Reshaping a minibinder for a DUF4142 protein

A phenylalanine juts from one of the target's helices, with three side chains of the starting binder gathered around it. The target is a DUF4142 domain-containing protein from Burkholderiales, possibly just one domain of it, and the binder has 63 residues and meets it with two helices.

Target sequence: MNRLIATFLLALGLAASPAFAQSDFQRHALTVDMLQKYKAASLDLKKSIKKKDDGGDKDGMTTDELVKELDATPGVKPILAKHGMTSRSYALTTLALFQAGFYLMMESSMDKKKGAELLASYPAETRGNIALLRKNPQLLKGMED

Starting binder: SEKEEVKRILRLMEPILEALRRILEEAERGGGDITEENLIYVKYVYSMLSPFYERFQRRLRRL

In silico complex, binder last:
Amino acid sequence: MNRLIATFLLALGLAASPAFAQSDFQRHALTVDMLQKYKAASLDLKKSIKKKDDGGDKDGMTTDELVKELDATPGVKPILAKHGMTSRSYALTTLALFQAGFYLMMESSMDKKKGAELLASYPAETRGNIALLRKNPQLLKGMED
Amino acid sequence: SEKEEVKRILRLMEPILEALRRILEEAERGGGDITEENLIYVKYVYSMLSPFYERFQRRLRRL
Repeated sequence: MNRLIATFLLALGLAASPAFAQSDFQRHALTVDMLQKYKAASLDLKKSIKKKDDGGDKDGMTTDELVKELDATPGVKPILAKHGMTSRSYALTTLALFQAGFYLMMESSMDKKKGAELLASYPAETRGNIALLRKNPQLLKGMED
Repeated sequence: SEKEEVKRILRLMEPILEALRRILEEAERGGGDITEENLIYVKYVYSMLSPFYERFQRRLRRL
């Protein structure tokens, strides 16, 4: 089946994109405790904050763009603080978690040598995040909502 | 340019989203060789990537 290989090649192109080359989240180390707080904060935000689709004046996905969006949304900062998070730690966790989950999604479809080369190209913190999620895939359950 | 960068991102995301959607549809029907762990990753990534794609589409229309 070549569809997963094609997805991997396109993911490599996406990872090389300047829009995803933000180094801050790649050096953000995740822990189980941090992800548990992140999930609780995400559920609380979903319950407490009505999403507004105003045409997306924040269309990019850099750390700084996410922080600006979170800071500009009434009620978000107090909820994040209740769960021990800042807008910046929430944004960094979002992007770091997405990168690690994306690698793991593709890992079984990559040639082992190519997978190891890609993994070696990441900062140590990103490699650690991938290892954390490989050991604890259940931490991603319930975030897909 | 920003417009060209957004177009490039969208072109990369489209086949990925299509592949993920097919994987999820096959899994829903009980087919496919996907492991439980990989299904968790696919579901999560699809849930995050789909809204990003929509955000980039809206951004492109304004550029």

Every structure here is computed, and every verdict on binding is derived from those models without any measurement. Each round alters the best design so far and is compared with it. Replacements are always in the binder, and the partners they touch belong to the target.

1. What does E5Y+I9Q+V45L+R59H do? Binder E5 rests on target P18, I9 grazes L14, V45 sits against F102 and M105, and R59 forms a salt bridge with E65. Predicted affinity falls sharply, and no reliable binding pose emerges. Crowding at position 45 or the loss of arginine's charge could be responsible.

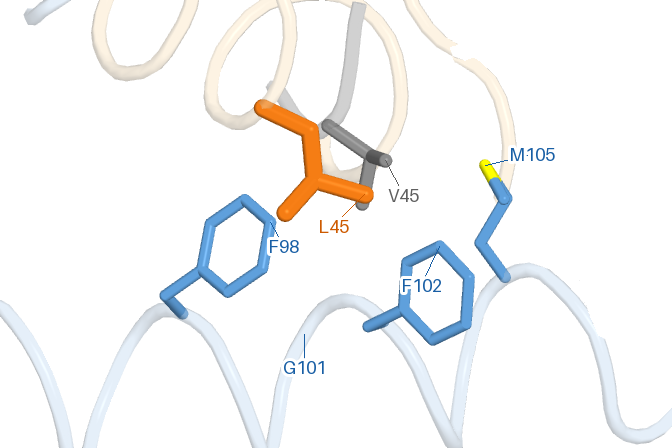
V45L near target F98, F102 and M105, with the old side chain gray, the new one orange and target residues blue. These views use one predicted model apiece and draw its polar contacts as dashes; the text follows the consensus of the predictions, so the two can differ.

2. How does E5V+Y41W+R59T fare? Besides changing the partners of target P18 and E65, it replaces a tyrosine lying against L104, M105, P137 and L140. Predicted affinity drops steeply, leaving the binder's placement uncertain. Tryptophan may not fit the tyrosine's space, though its effect is not isolated.

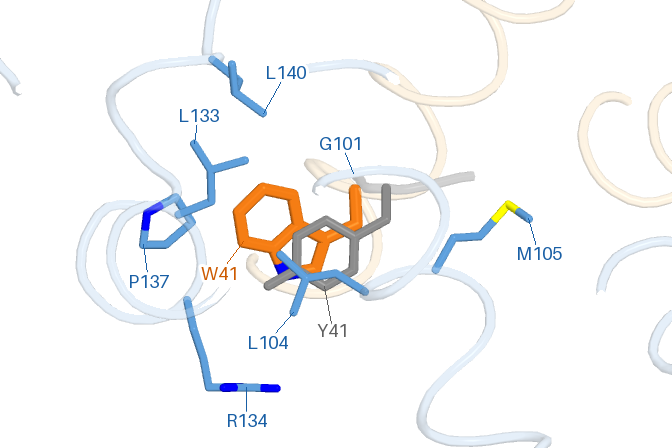
Y41W among target L104, M105, P137 and L140.

3. Does L60H matter? Binder L60 has no lasting contact with the target. Predicted affinity holds steady. Histidine finds no partner either, which probably explains the tolerance, and E5 slips off target P18 without evident cost.

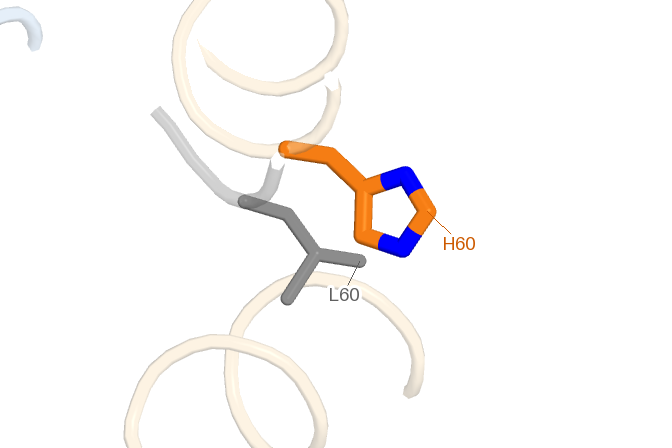
L60H, with no target residue near enough to draw.

4. What follows from E5R+E37R+Y41A+R62A? Binder E5 touches target P18, E37 touches P137, Y41 fills its hydrophobic patch, and R62 bonds to D59 and the G56 backbone. Predicted affinity falls. The binder shifts, R37 adds R134, and A41 keeps only L104 and M105. R5 and A62 lack steady partners, and R59 loses E65. Thinner packing and fewer salt bridges likely outweigh the added contact.

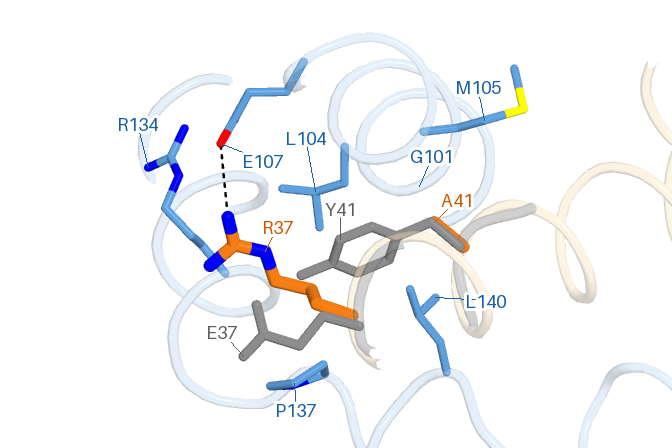
Y41A and E37R near target L104, M105, R134 and P137.

5. What about L12I? The leucine lies along target L10, G13 and L14. Predicted affinity is essentially unchanged. Isoleucine retains only L10, so this spot seems to accept either hydrophobic shape. The starting design stays in place.

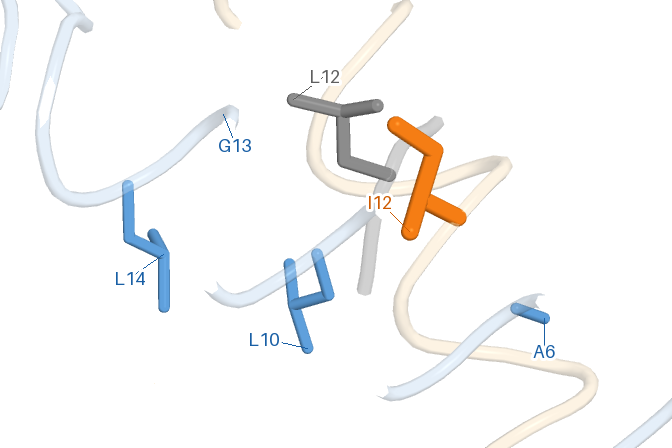
L12I beside target L10, G13 and L14.

6. What happens with R58G? Binder R58 only brushes target G55 and D59. Predicted affinity hardly moves. Glycine skims target K58, while binder R55 picks up G60. The arginine apparently contributes little in this design.

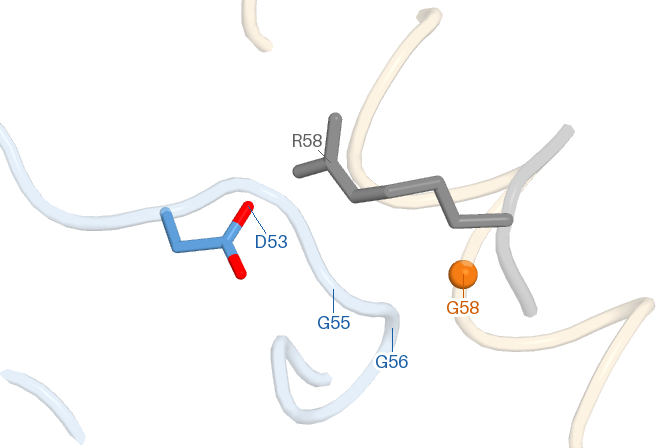
R58G near target D53, G55 and G56.

7. Where does I9L+E36Y+Y41F+L49R lead? Binder I9 grazes the target, E36 has no steady partner, Y41 covers the patch around M105, and L49 rests on F98. Predicted affinity plunges, and the model offers no dependable pose. Burying a charge beside F98 is a plausible cause, although Y41 also loses its hydroxyl.

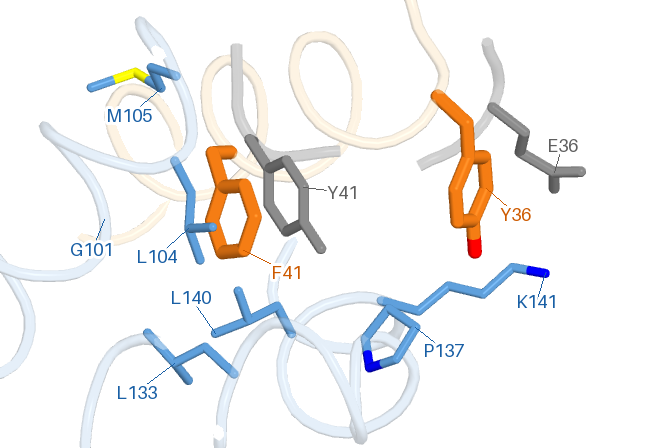
Y41F and E36Y near target M105, P137, L140 and K141.

8. What comes of three tyrosines, I16Y+V42Y+R55Y? Binder I16 contacts target T7, L10 and F102, and V42 contacts M105. R55 touches M61, hydrogen-bonds to the K58 backbone and pairs with E69. Predicted affinity falls. In a shifted pose, Y16 meets L9 and F102, Y42 keeps M105, and Y55 just reaches G56. The salt bridges of R55, R59 and R62 all disappear, which probably contributes.

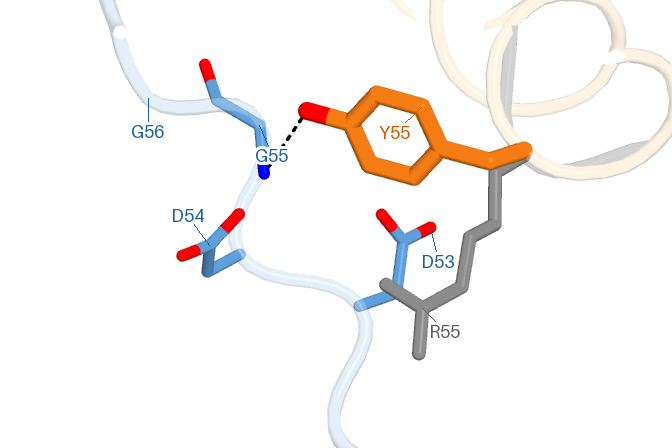
R55Y near target D53, D54, G55 and G56, with the old binder laid onto the new pose.

9. How does the target take R22Y+E36M+Y41I+R55E? Binder R22 sits near the like-charged target R3, E36 is free, Y41 lies against M105 and its neighbours, and R55 pairs with E69. A large fall in predicted affinity follows, with no credible pose. Glutamate may repel E69 and isoleucine may underfill the patch, masking any relief at position 22.

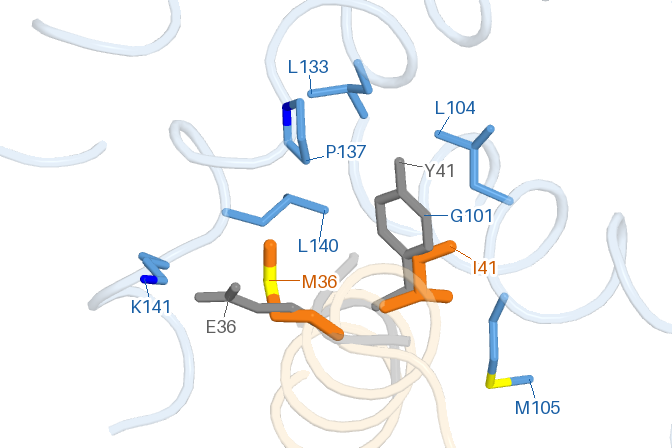
Y41I and E36M near target M105, P137, L140 and K141, with the variant laid onto the earlier design's pose.

10. What is the effect of I16T+I40Y+M48H+R55L? Binder I16 touches target T7, L10 and F102, I40 touches P137, L140 and K141, M48 touches F98, and R55 pairs with E69. Predicted affinity falls a long way, and no pose can be trusted. Adding polar groups at hydrophobic contacts while removing a useful charge could explain it.

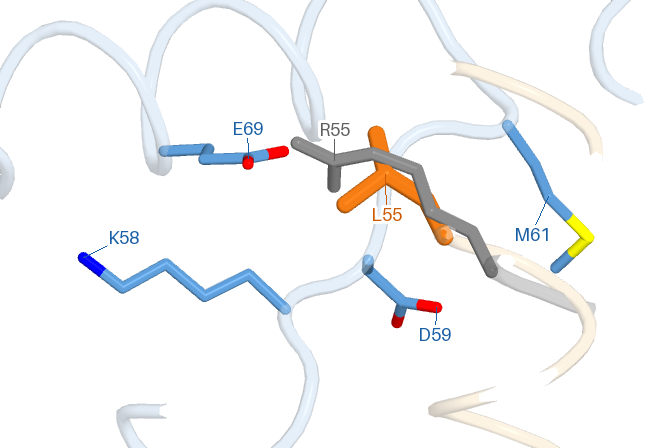
R55L beside target K58, D59, M61 and E69.

11. And R55K alone? The arginine engages target K58, M61 and E69. Predicted affinity stays level. Lysine rests on D59 and preserves the E69 salt bridge, although R59 lets go of E65 and E5 leaves P18. Either positive side chain appears to serve, and R55 stays.

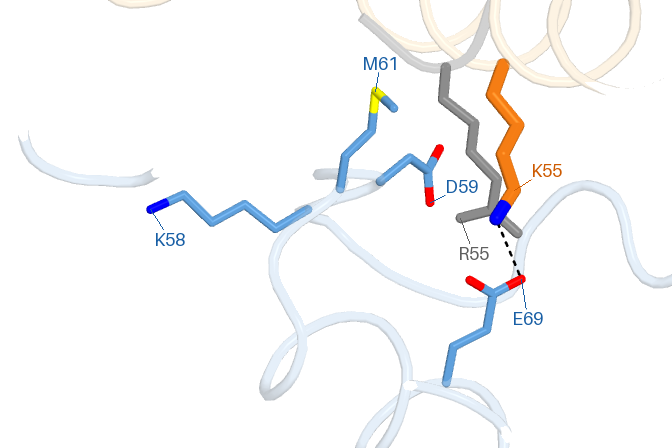
R55K beside target K58, D59, M61 and E69.

12. What does I40L+K43P+Y44Q bring? Binder I40 lies on target P137, L140 and K141, K43 brushes E144, and Y44 nestles among L97, F98, L140 and M143. Predicted affinity collapses, with no convincing complex. Proline may disrupt the helix, and glutamine is a poor stand-in for a ring among hydrophobic residues.

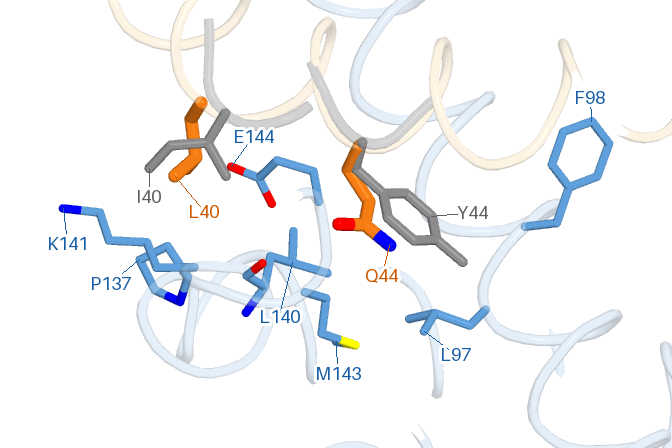
Y44Q and I40L near target L97, F98, P137, L140 and M143.

13. How does I16V+N38V+Y41H+S47T turn out? Binder I16 meets target T7, L10 and F102, N38 hydrogen-bonds to S108, Y41 spans L104 to L140 across two helices, and S47 touches E144. Predicted affinity is far lower, and the pose is unresolved. Smaller side chains at 16 and 41, or the forfeited hydrogen bond, may be to blame.

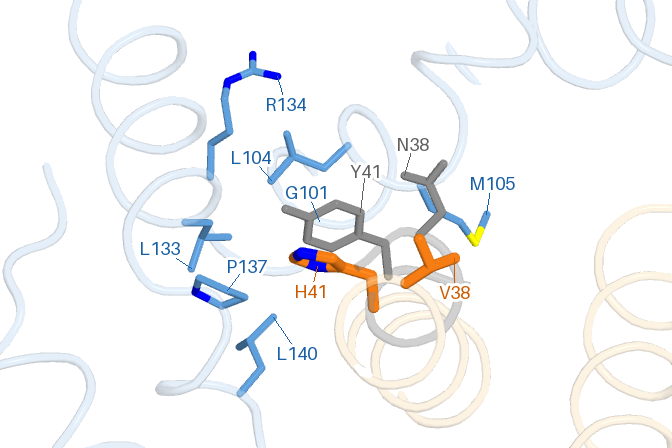
Y41H and N38V near target L104, M105, P137 and L140.

14. What does M48V change? The methionine lies against target F98. Predicted affinity rises, making this the best design so far. Valine touches both T94 and F98. Binder Y41 trades L140 for L133, hydrogen-bonding to its backbone, and Y44 gives up F98 while bonding to target Y38. The shorter side chain may let the helix settle differently.

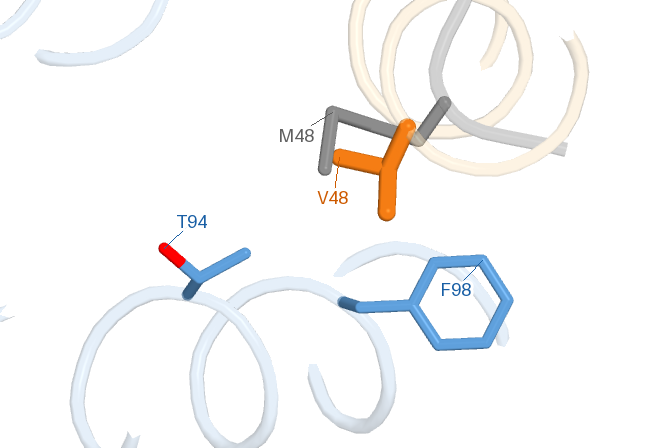
M48V beside target T94 and F98.

15. With V48 in place, what does L12I+A19V+P51K do? Binder L12 now touches target L14, A19 grazes L4 and T7, and P51 has no steady partner. Predicted affinity rises, and all three are kept. I12 meets G13 and L14, V19 still only grazes, and K51 brushes D145. S47 gains a hydrogen bond to the D145 backbone, and R59 pairs with E65. Removing proline may regularize the helix, but the credit cannot be divided.

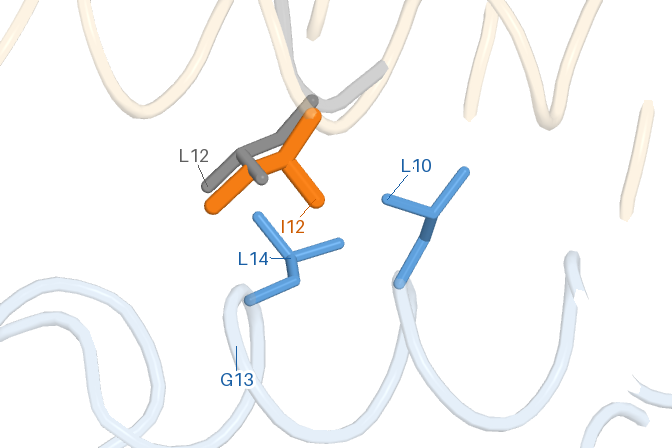
L12I beside target L10, G13 and L14.

16. What results from P15G+Y44F+V48M+F56Y? Binder P15 touches target L10, and V48 touches F98. Y44 bonds to Y38 amid L97, L140 and M143, while F56 meets A19, G60 and M61. Predicted affinity rises, so the set is carried forward. F44 loses Y38 but adds F98 and G101, and M48 holds F98. G15 only skims L10, and Y56 keeps just M61. Nearby, Y41 swaps L133 for L140, and R58 bonds to the G56 backbone. A ring without a hydroxyl may sit better here, perhaps offsetting the reversal of round 14, though no replacement is tested alone.

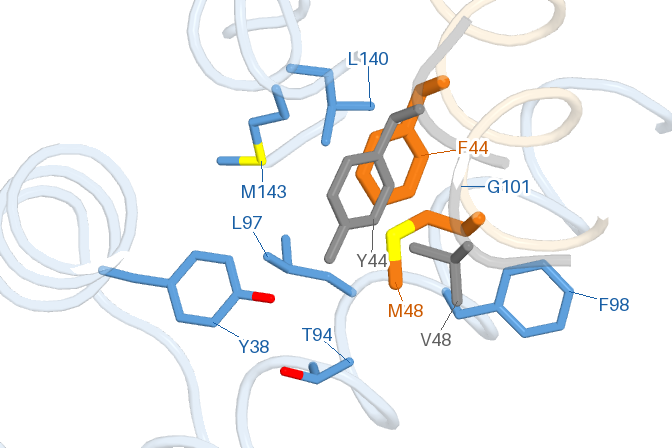
Y44F and V48M near target Y38, L97, F98, G101 and L140.

17. What about S47Q? The serine touches target E144 and hydrogen-bonds to the D145 backbone. Predicted affinity is about the same. Glutamine merely brushes M143 and E144, and binder R58 loses its bond to G56, so these hydrogen bonds seem dispensable. The serine stays.

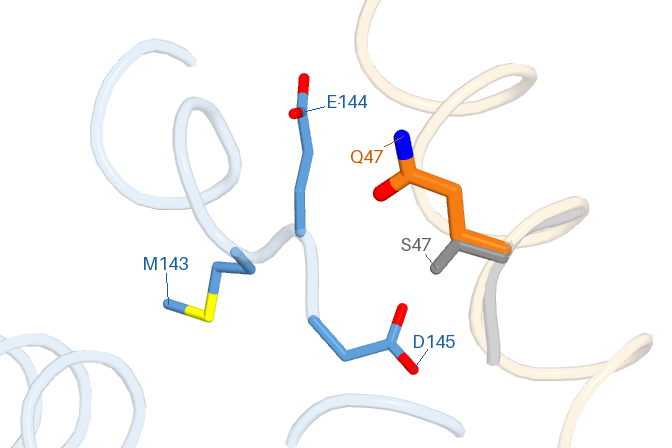
S47Q near target M143, E144 and D145.

The best design overall comes from round 16. It differs from the start by L12I+P15G+A19V+Y44F+P51K+F56Y, with methionine back at 48. Its predicted affinity is far higher, and its interface is modelled with confidence.

Final binder: SEKEEVKRILRIMEGILEVLRRILEEAERGGGDITEENLIYVKFVYSMLSKFYERYQRRLRRL

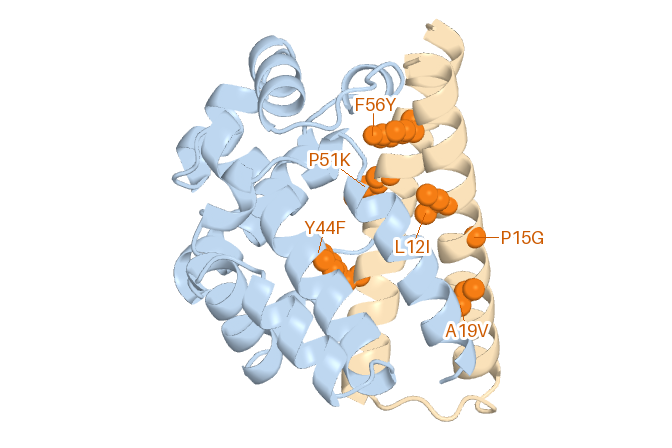
The final complex, with the target pale blue, the binder pale orange and side chains that differ from the start as orange spheres.

For this target, the predictions favor a hydrophobic core with charged edges. Binder F44, M48, L49 and F52 surround target F98, and valine also serves at 48. I40, Y41 and V45 cover the surface formed by F102, M105, P137 and L140, while I12 and I16 lie along L10. At the edges, the models favor positive side chains: K51 for target D145, arginine or lysine at 55 for E69, R59 for E65 and R62 for D59. Positions 47 and 60 tolerate the changes tried, as does 58 in the starting design.

The predictions argue against new polar or charged groups in the core, a proline at 43, losing the positive charge at 55, and replacing I16 or Y41. Each of these comes bundled with other replacements, so the warnings remain inferences.